The target is an SH3 domain-containing protein from Actinoallomurus.

Target sequence: MAGSLLTAAPGHASVKPLTVGECNSCSCSHQNLDGRTGYLTATAVVRGGPEGACSYVSNEQNHPYMVYYCYVVNKYGNTWTYGRVSSGGGYIYGWVWDGHLSGDGSNKPCNE

Starting nanobody (VHH) sequence: QVQLQESGGGLVQAGGSLRLSCAASGTLSNVRSMGWYRQAPGKERELVAGIFKRDYLVYADSVKGRFTISRDNAKNTVYLQMNSLKPEDTAVYYCAVRILLSESYGTREYYWGQGTQVTVSS

The predicted pose of the binder on its target:
Amino acid sequence: MAGSLLTAAPGHASVKPLTVGECNSCSCSHQNLDGRTGYLTATAVVRGGPEGACSYVSNEQNHPYMVYYCYVVNKYGNTWTYGRVSSGGGYIYGWVWDGHLSGDGSNKPCNE
Amino acid sequence: QVQLQESGGGLVQAGGSLRLSCAASGTLSNVRSMGWYRQAPGKERELVAGIFKRDYLVYADSVKGRFTISRDNAKNTVYLQMNSLKPEDTAVYYCAVRILLSESYGTREYYWGQGTQVTVSS
Repeated sequence: MAGSLLTAAPGHASVKPLTVGECNSCSCSHQNLDGRTGYLTATAVVRGGPEGACSYVSNEQNHPYMVYYCYVVNKYGNTWTYGRVSSGGGYIYGWVWDGHLSGDGSNKPCNE
Repeated sequence: QVQLQESGGGLVQAGGSLRLSCAASGTLSNVRSMGWYRQAPGKERELVAGIFKRDYLVYADSVKGRFTISRDNAKNTVYLQMNSLKPEDTAVYYCAVRILLSESYGTREYYWGQGTQVTVSS
């Protein structure tokens, strides 16, 4: 399993169970459910969660290949894919907005 | 080149029901999502309910158990049945459709309806 196993609890006050294909925070469960290979179609930031306000992981300028693991829909109705990005001779794991991904990102919802 | 025709909004008392409809027409190849969003004064637009990646249903937590999204593929129409309405559901409701223009590049377009007002009085 390429991704990390995360606890379901994101914090103290508003903990809810993991839901299939949905995440409204920056701490989101994921699993390798798809396995398709695609690539970033534009310069894009890999993030620690599925929205632009989530933590920065890397800035990918060279349209790297990415193995898509699964996607979620965030509270804004945008879809983001978690996966493994080939970067700098190694791998980076994180979330990328589907609008920057070939094939419209993953087709498998996370937590399925 | 996609047109969205919304209907079904209005004024209703708390506890009541409304059914919103959104008929999509035009060039509708490769539709990736259809859904309803709402925006109350002074707030950001938020997803209410949607059908994503063709058939995956998502609901906002605040409407689960009260609202139901459905669609009629033959008519390219999506519906939102809103039951047990509360004053906090008062907002302009927008239909949105996302189309994938390029499979290889992931190029997409978003189309939005004009919005329909839903007002829930106490």

All structures and effects on binding described here are predictions drawn from modelled interfaces, not measurements.

## Mutant 1: R32Y and G106L

The binder's Arg32 (numbered sequentially along the chain), in CDR1, forms a salt bridge with target Asp104 and a hydrogen bond with target Asn107, while its CDR3 Gly106 grazes target Gly99 and Leu101. Binding is evaluated for R32Y with G106L, which together hurt it severely in the prediction. No reliable binding mode emerges, and the starting design remains the current lead. Lost charge pairing or crowding by leucine could be responsible.

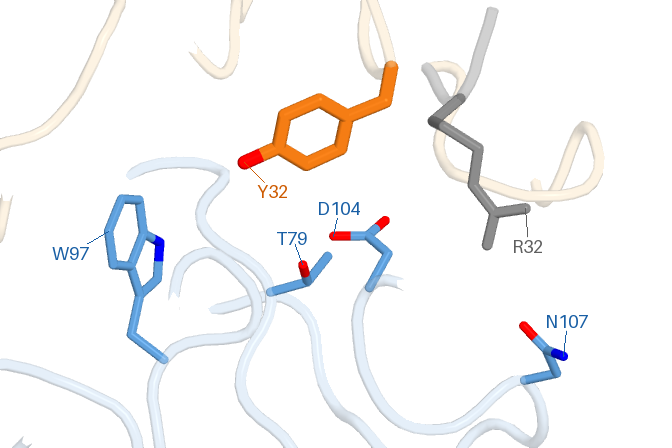
R32Y near target Thr79, Trp97, Asp104 and Asn107, with the old side chain gray, the new one orange and target residues blue. Only one of the repeated predictions is pictured each time, with dashes for its possible hydrogen bonds; a bond that most other predictions lack is treated as absent in the text.

## Mutant 2: K53Y and Y105F

Lys53 in the binder's CDR2 pairs with target Asp98 and Asp104, and the backbone of binder Tyr105 hydrogen-bonds to target Thr41. What K53Y and Y105F do, in essence, is sharply reduce predicted binding. The mutant cannot be placed with confidence and is dropped. Removing a cation from between two carboxylates is the likelier cause, although the swaps are not separated.

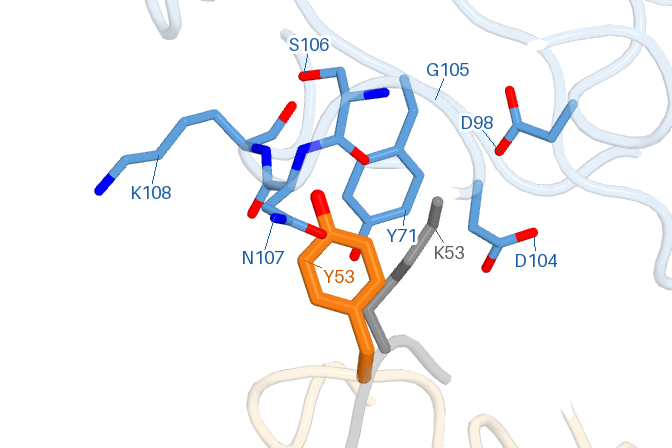
K53Y overlaid on the earlier pose, near target Tyr71, Asp98 and Asp104.

## Mutant 3: F52A

The binder's Phe52, in CDR2, rests against target Val73, Gly77 and Thr79. Should the binder carry F52A, its affinity is expected to fall steeply. The complex has no dependable arrangement, and the swap is discarded. A methyl group is probably too small to cover this largely nonpolar strand surface.

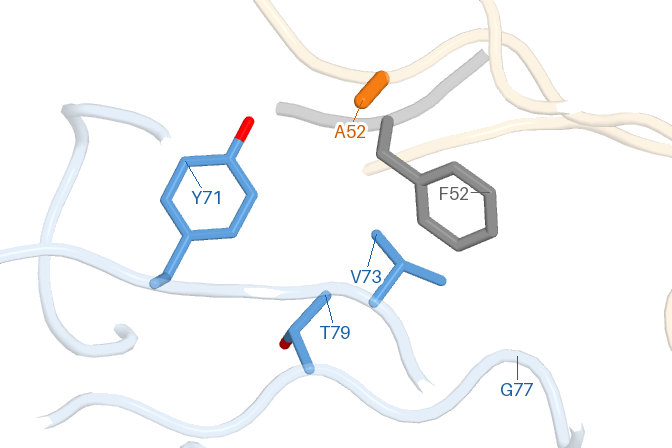
F52A overlaid on the earlier pose, near target Val73, Gly77 and Thr79.

## Mutant 4: R32N, R54E and R108Y

Binder Arg32 and Arg108 both pair with target Asp104, the latter also contacting target Asp98 and Gly99; binder Arg54 has no steady partner. Evaluated together, R32N, R54E and R108Y help predicted binding, and this mutant becomes the current lead.

The binder's Asn32 and Tyr108 hydrogen-bond to target Asp104, the tyrosine lies against target Trp97 and Gly99, and binder Glu54 skims target Asn107. The pose shifts, joining the backbone of binder Leu57 to those of target Leu18 and Val20. Aromatic packing, backbone pairing and less crowded positive charge may all contribute, but no single swap can be credited.

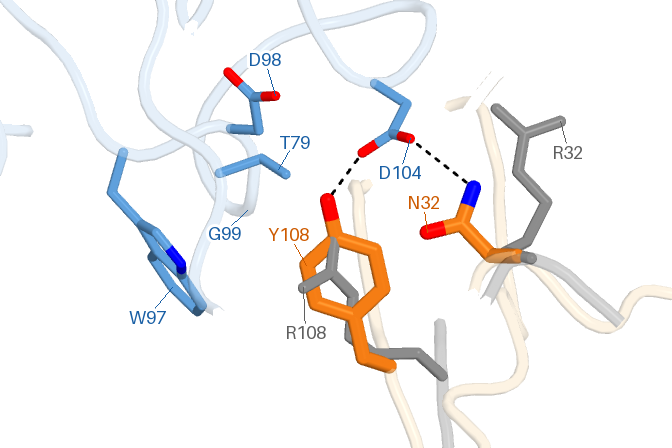
R108Y and R32N near target Trp97, Gly99 and Asp104, with the old binder overlaid on the new pose.

## Mutant 5: E103Y

Glu103 in the binder's CDR3 lies against target Gly103, their backbones hydrogen-bonded. What E103Y does is boost predicted binding, and it joins the current lead. Tyrosine makes the same contacts, so these do not explain the gain.

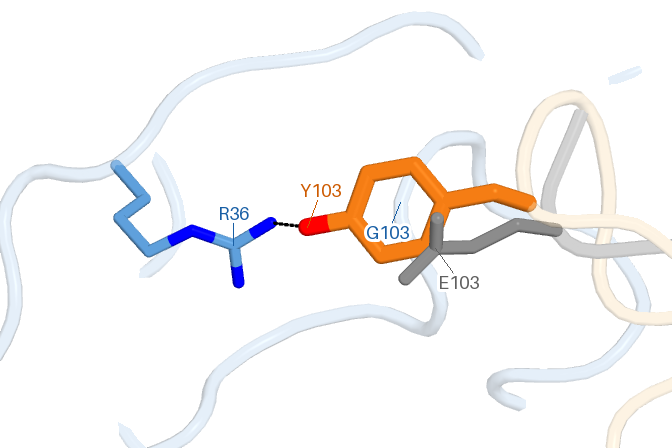
E103Y near target Arg36 and Gly103.

## Mutant 6: K53Q

Besides its salt bridges, binder Lys53 hydrogen-bonds to the backbone of target Asp104 and Ser106. Should the binder carry K53Q, its predicted affinity will drop greatly. No convincing complex forms, so lysine stays. Glutamine can donate hydrogen bonds but is neutral and shorter, which suggests that this acidic site needs lysine's charge, its reach or both.

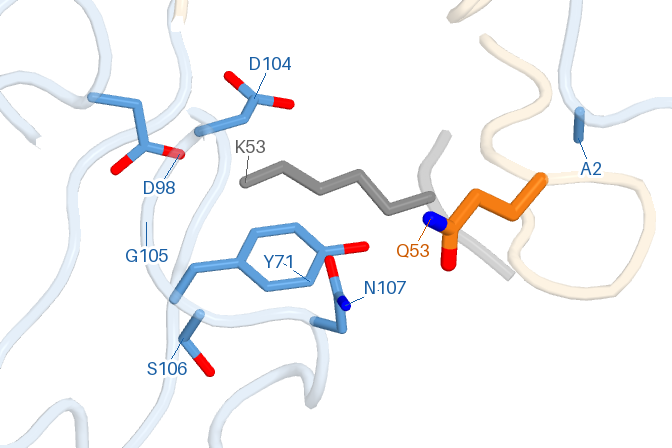
K53Q overlaid on the earlier pose, near target Asp98, Asp104 and Ser106.

## Mutant 7: S104E and G106S

In the binder's CDR3, Ser104 and Gly106 only brush the target loop between Asp98 and Gly103. Binding is evaluated for S104E with G106S, which help it in the model, and both are carried forward. Binder Glu104 hydrogen-bonds to target Tyr39, binder Ser106 bonds to the backbone of target Leu101 and Asp104, and binder Arg98 regains a salt bridge to that aspartate. Turning loose contacts into hydrogen bonds plausibly explains the joint gain.

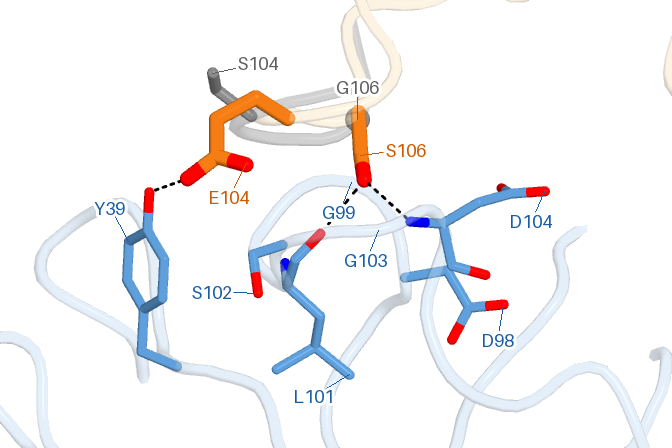
G106S and S104E near target Tyr39, Gly99, Leu101 and Asp104.

## Mutant 8: S106R

The binder's new Ser106 sits against target Gly99 while bonding to the neighbouring backbone. The basic effect of S106R is to reduce predicted binding greatly, so serine is retained. Arginine makes only glancing contact with target Thr41 and Gly99, and the bond from binder Glu104 to target Tyr39 disappears. The site appears too tight for a long side chain.

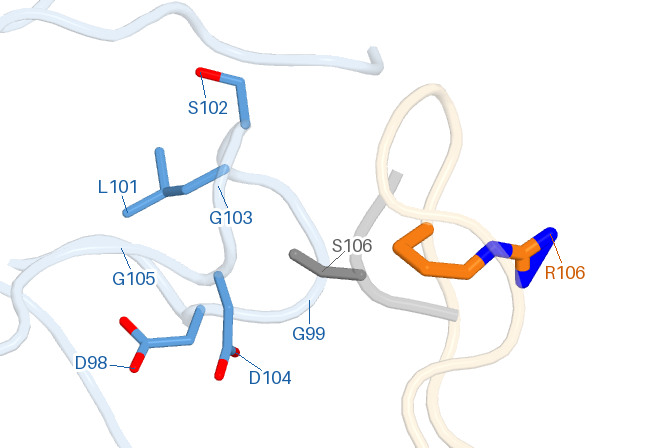
S106R near target Gly99, Leu101 and Asp104.

## Mutant 9: R98K, S106G and Y108R

Binder Arg98, Ser106 and Tyr108 all engage target Asp104, with the arginine also bonding to target Thr79. Should the binder carry R98K, S106G and Y108R, its computed affinity will fall, so none is adopted. Binder Arg108 pairs with the aspartate but lacks the contact with target Trp97, while binder Lys98 and Gly106 hardly reach the target. The new salt bridge seemingly cannot repay the combined losses.

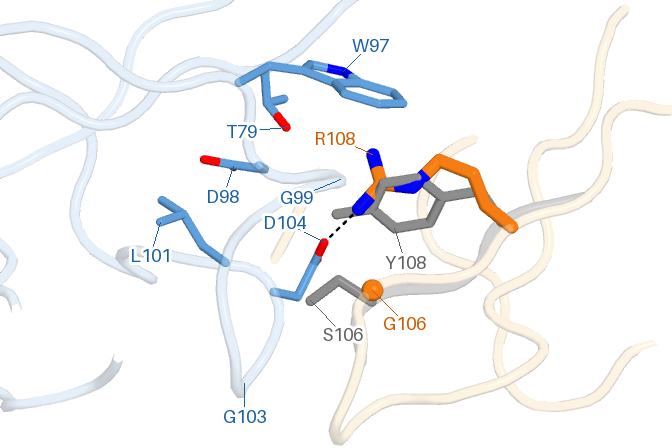
Y108R and S106G near target Trp97, Gly99 and Asp104.

## Mutant 10: F52G, L57Y and L100N

The binder's Phe52 covers the patch around target Val73, and its Leu57 and Leu100 touch target Pro17 and Asp104, respectively. On evaluation, F52G, L57Y and L100N badly hurt predicted binding. The mutant finds no trustworthy orientation and is set aside. Stripping binder position 52 may be sufficient, as with F52A, though the other swaps could contribute.

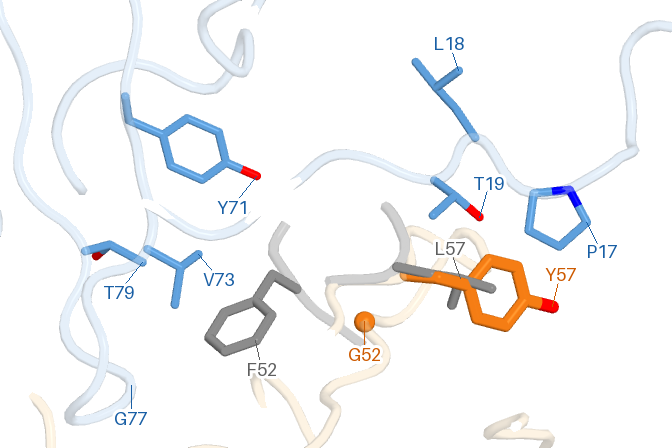
F52G and L57Y overlaid on the earlier pose, near target Pro17, Val73 and Thr79.

## Mutant 11: F52M

In the current lead, Phe52 still contacts target Val73, Gly77 and Thr79. What F52M does is strengthen modelled binding, and the swap is kept. Methionine retains target Val73 and exchanges the other contacts for target Val20, while binder Tyr56 gains target Thr19. The position apparently needs hydrophobic bulk rather than a ring, and a flexible chain may fit better between the valines.

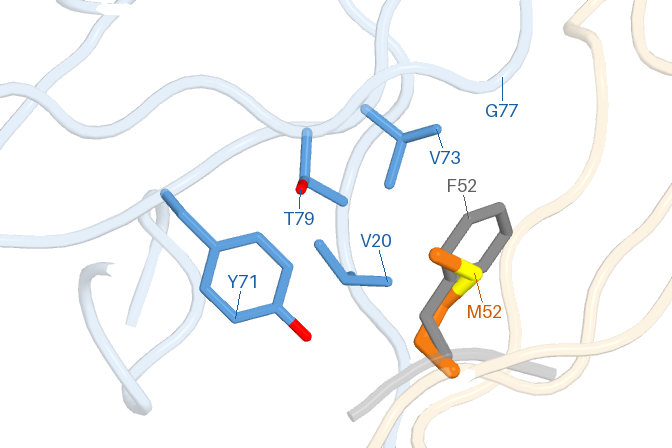
F52M near target Val20, Val73, Gly77 and Thr79.

## Mutant 12: V58M

Val58 in the binder's CDR2 nestles among target Val20, Glu22 and Val73. Should the binder carry V58M, its affinity is predicted to decline, so valine stays. Binder Met58 and Met52 both lose target Val20, and binder Leu57 loses its backbone hydrogen bonds. The longer side chain probably pries the paired backbones apart.

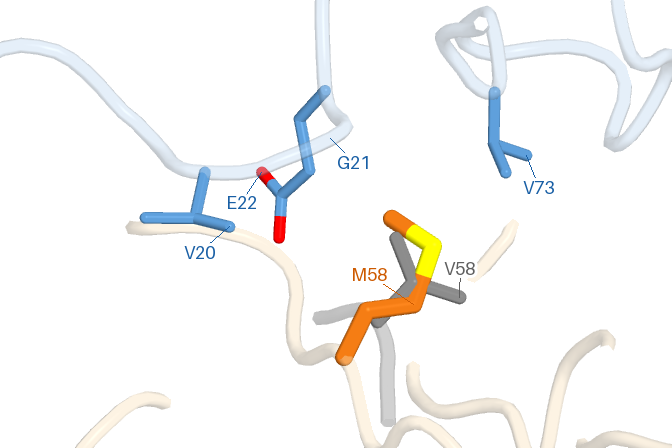
V58M near target Val20, Glu22 and Val73.

## Mutant 13: Y56V and Y108F

Binder Tyr56 spans target Leu18, Thr19, Val20 and Pro109, and binder Tyr108 hydrogen-bonds to target Asp104. Binding is evaluated for Y56V with Y108F, which are predicted to hurt it greatly. No credible pose results, and neither is kept. Valine's short reach, phenylalanine's missing hydroxyl or both may be the cause.

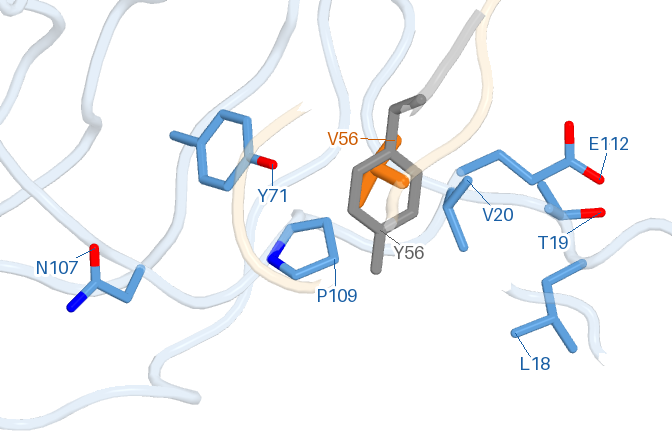
Y56V near target Leu18, Thr19, Val20 and Pro109.

## Mutant 14: L100V and Y105L

In CDR3, the binder's Leu100 leans on target Asp104 and its Tyr105 on target Thr41. What L100V and Y105L do is cut predicted binding substantially, and the current lead stands. Both replacements keep only marginal contact with their partners, suggesting that these smaller side chains leave the loop poorly seated.

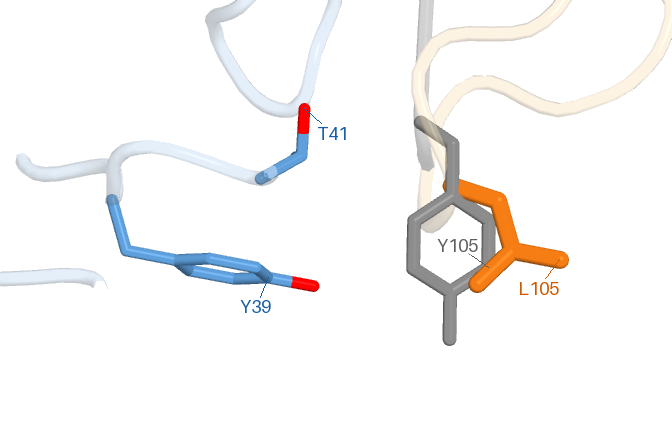
Y105L near target Tyr39 and Thr41.

## Mutant 15: Y103E and S106G

Binder Tyr103 adjoins target Gly103, and binder Ser106 bonds to the backbone of the same loop. Should the binder revert through Y103E and S106G, its expected affinity will fall sharply, so both reversions are rejected. Glutamate preserves the contacts with target Gly103, but glycine loses serine's hydrogen bonds, and binder Glu104 loses its bond to target Tyr39. Serine may brace CDR3, although the earlier E103Y result suggests that losing tyrosine also matters.

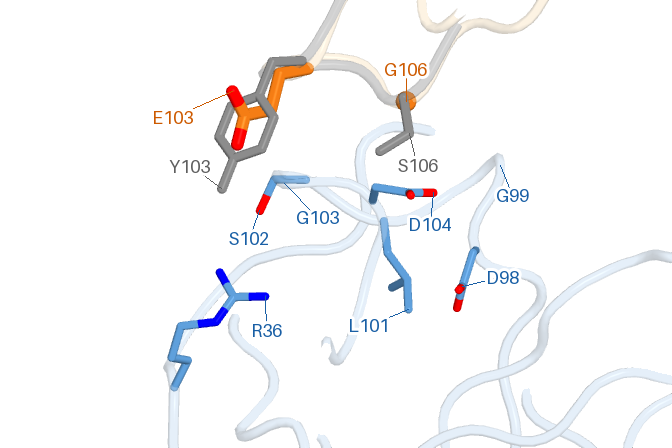
S106G and Y103E near target Leu101, Gly103 and Asp104.

## Mutant 16: Y56Q

The binder's Tyr56, in CDR2, contacts target Pro109 and the target stretch from Leu18 to Val20. When evaluated, Y56Q neither helps nor hurts predicted binding appreciably, and the current lead keeps tyrosine. Glutamine holds most of that packing and hydrogen-bonds to target Tyr71 and the backbone of target Asn107, while binder Lys53 loses its salt bridge to target Asp104. Gains and losses may roughly cancel.

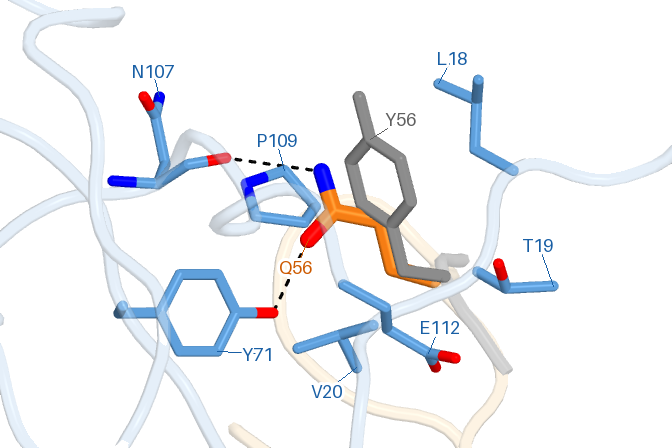
Y56Q near target Leu18, Val20, Tyr71, Asn107 and Pro109.

## Mutant 17: K53Y and Y103H

Binder Lys53 lies along target Tyr71 and pairs with target Asp104, while binder Tyr103 meets target Gly103. In essence, K53Y and Y103H weaken computed binding drastically. The mutant lacks a well-defined placement and is abandoned. This fits the other losses on replacing the lysine, though histidine's share is unknown.

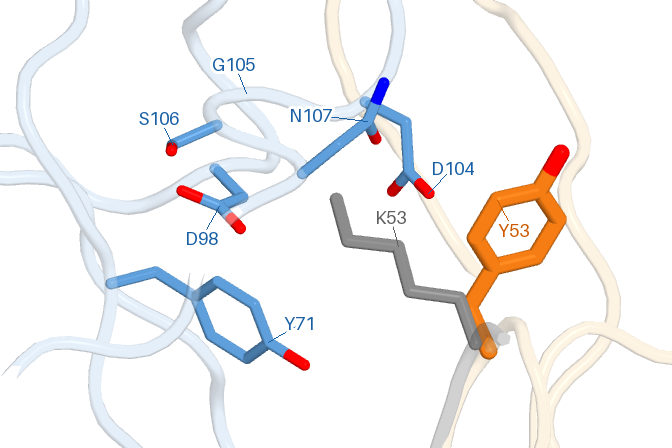
K53Y overlaid on the earlier pose, near target Tyr71, Asp98 and Asp104.

## Mutant 18: N32M and Y105Q

Binder Asn32 hydrogen-bonds to target Asp104, and binder Tyr105 covers target Thr41. Should the binder carry N32M and Y105Q, its modelled affinity will drop steeply, so neither goes forward. Methionine touches the aspartate without bonding to it, and glutamine scarcely reaches the threonine. Losing either the polar partner or the ring's packing could underlie the decline.

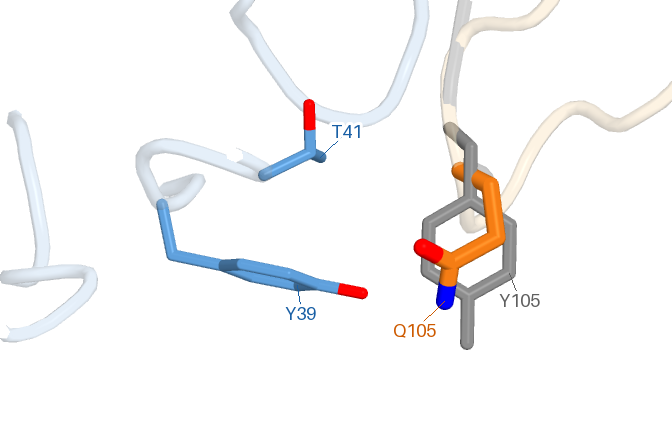
Y105Q near target Tyr39 and Thr41.

## Mutant 19: L57G and V58A

Binder Leu57 touches target Pro17 and pairs with the adjacent backbone, while binder Val58 contacts target Val20, Glu22 and Val73. Binding is evaluated for L57G with V58A, which hurt it heavily in the prediction. No reliable complex is found, and both are discarded. Reduced hydrophobic contact and a more flexible backbone probably loosen this part of CDR2.

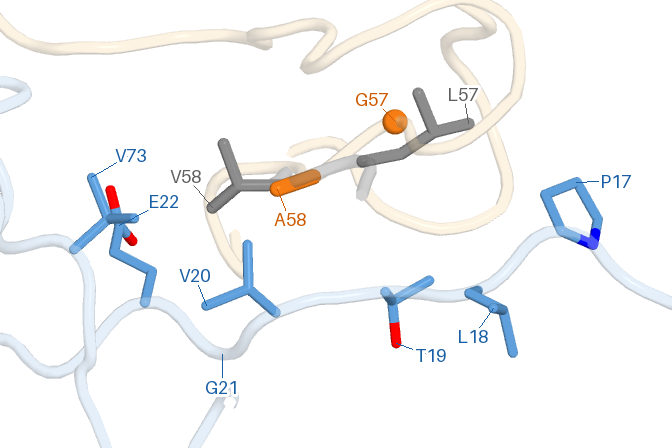
V58A and L57G overlaid on the earlier pose, near target Pro17, Val20, Glu22 and Val73.

## What the target asks of a binder

The best design overall is mutant 11, which carries R32N, F52M, R54E, E103Y, S104E, G106S and R108Y. Its interface is modelled with confidence, and it is predicted to bind far better than the starting nanobody.

Final sequence: QVQLQESGGGLVQAGGSLRLSCAASGTLSNVNSMGWYRQAPGKERELVAGIMKEDYLVYADSVKGRFTISRDNAKNTVYLQMNSLKPEDTAVYYCAVRILLSYEYSTYEYYWGQGTQVTVSS

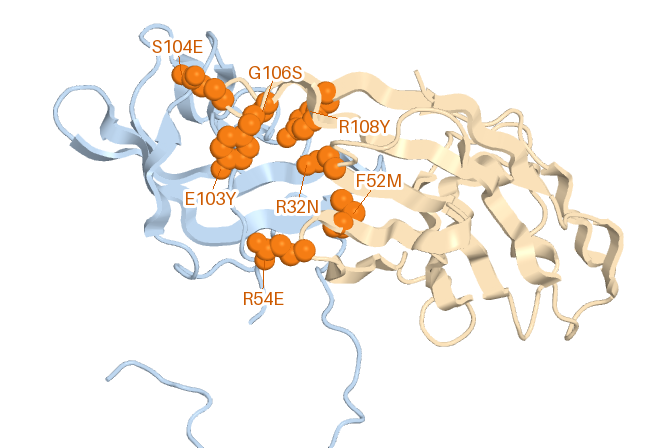
The final complex, with the target pale blue, the binder pale orange and side chains that differ from the start as orange spheres.

The predictions favor a binder that holds two regions. Around the target's acidic Asp104 loop, they favor lysine at binder position 53, supported by the binder's Arg98 and the neutral hydrogen-bond donors Asn32, Ser106 and Tyr108. Nearby, tyrosine is preferred to glutamate at binder position 103. The binder's Leu100, Glu104 and Tyr105 complete this face, although they, like its residues 32, 98 and 108, are tested only in combination.

At the hydrophobic patch around target Val20 and Val73, the predictions favor a large, flexible nonpolar residue such as methionine at binder position 52, a compact valine at 58 and intact backbone pairing through 57; position 56 accepts tyrosine or glutamine. They disfavor replacing the binder's Lys53, truncating its hydrophobic CDR2 side chains, or forcing long side chains into its positions 58 and 106.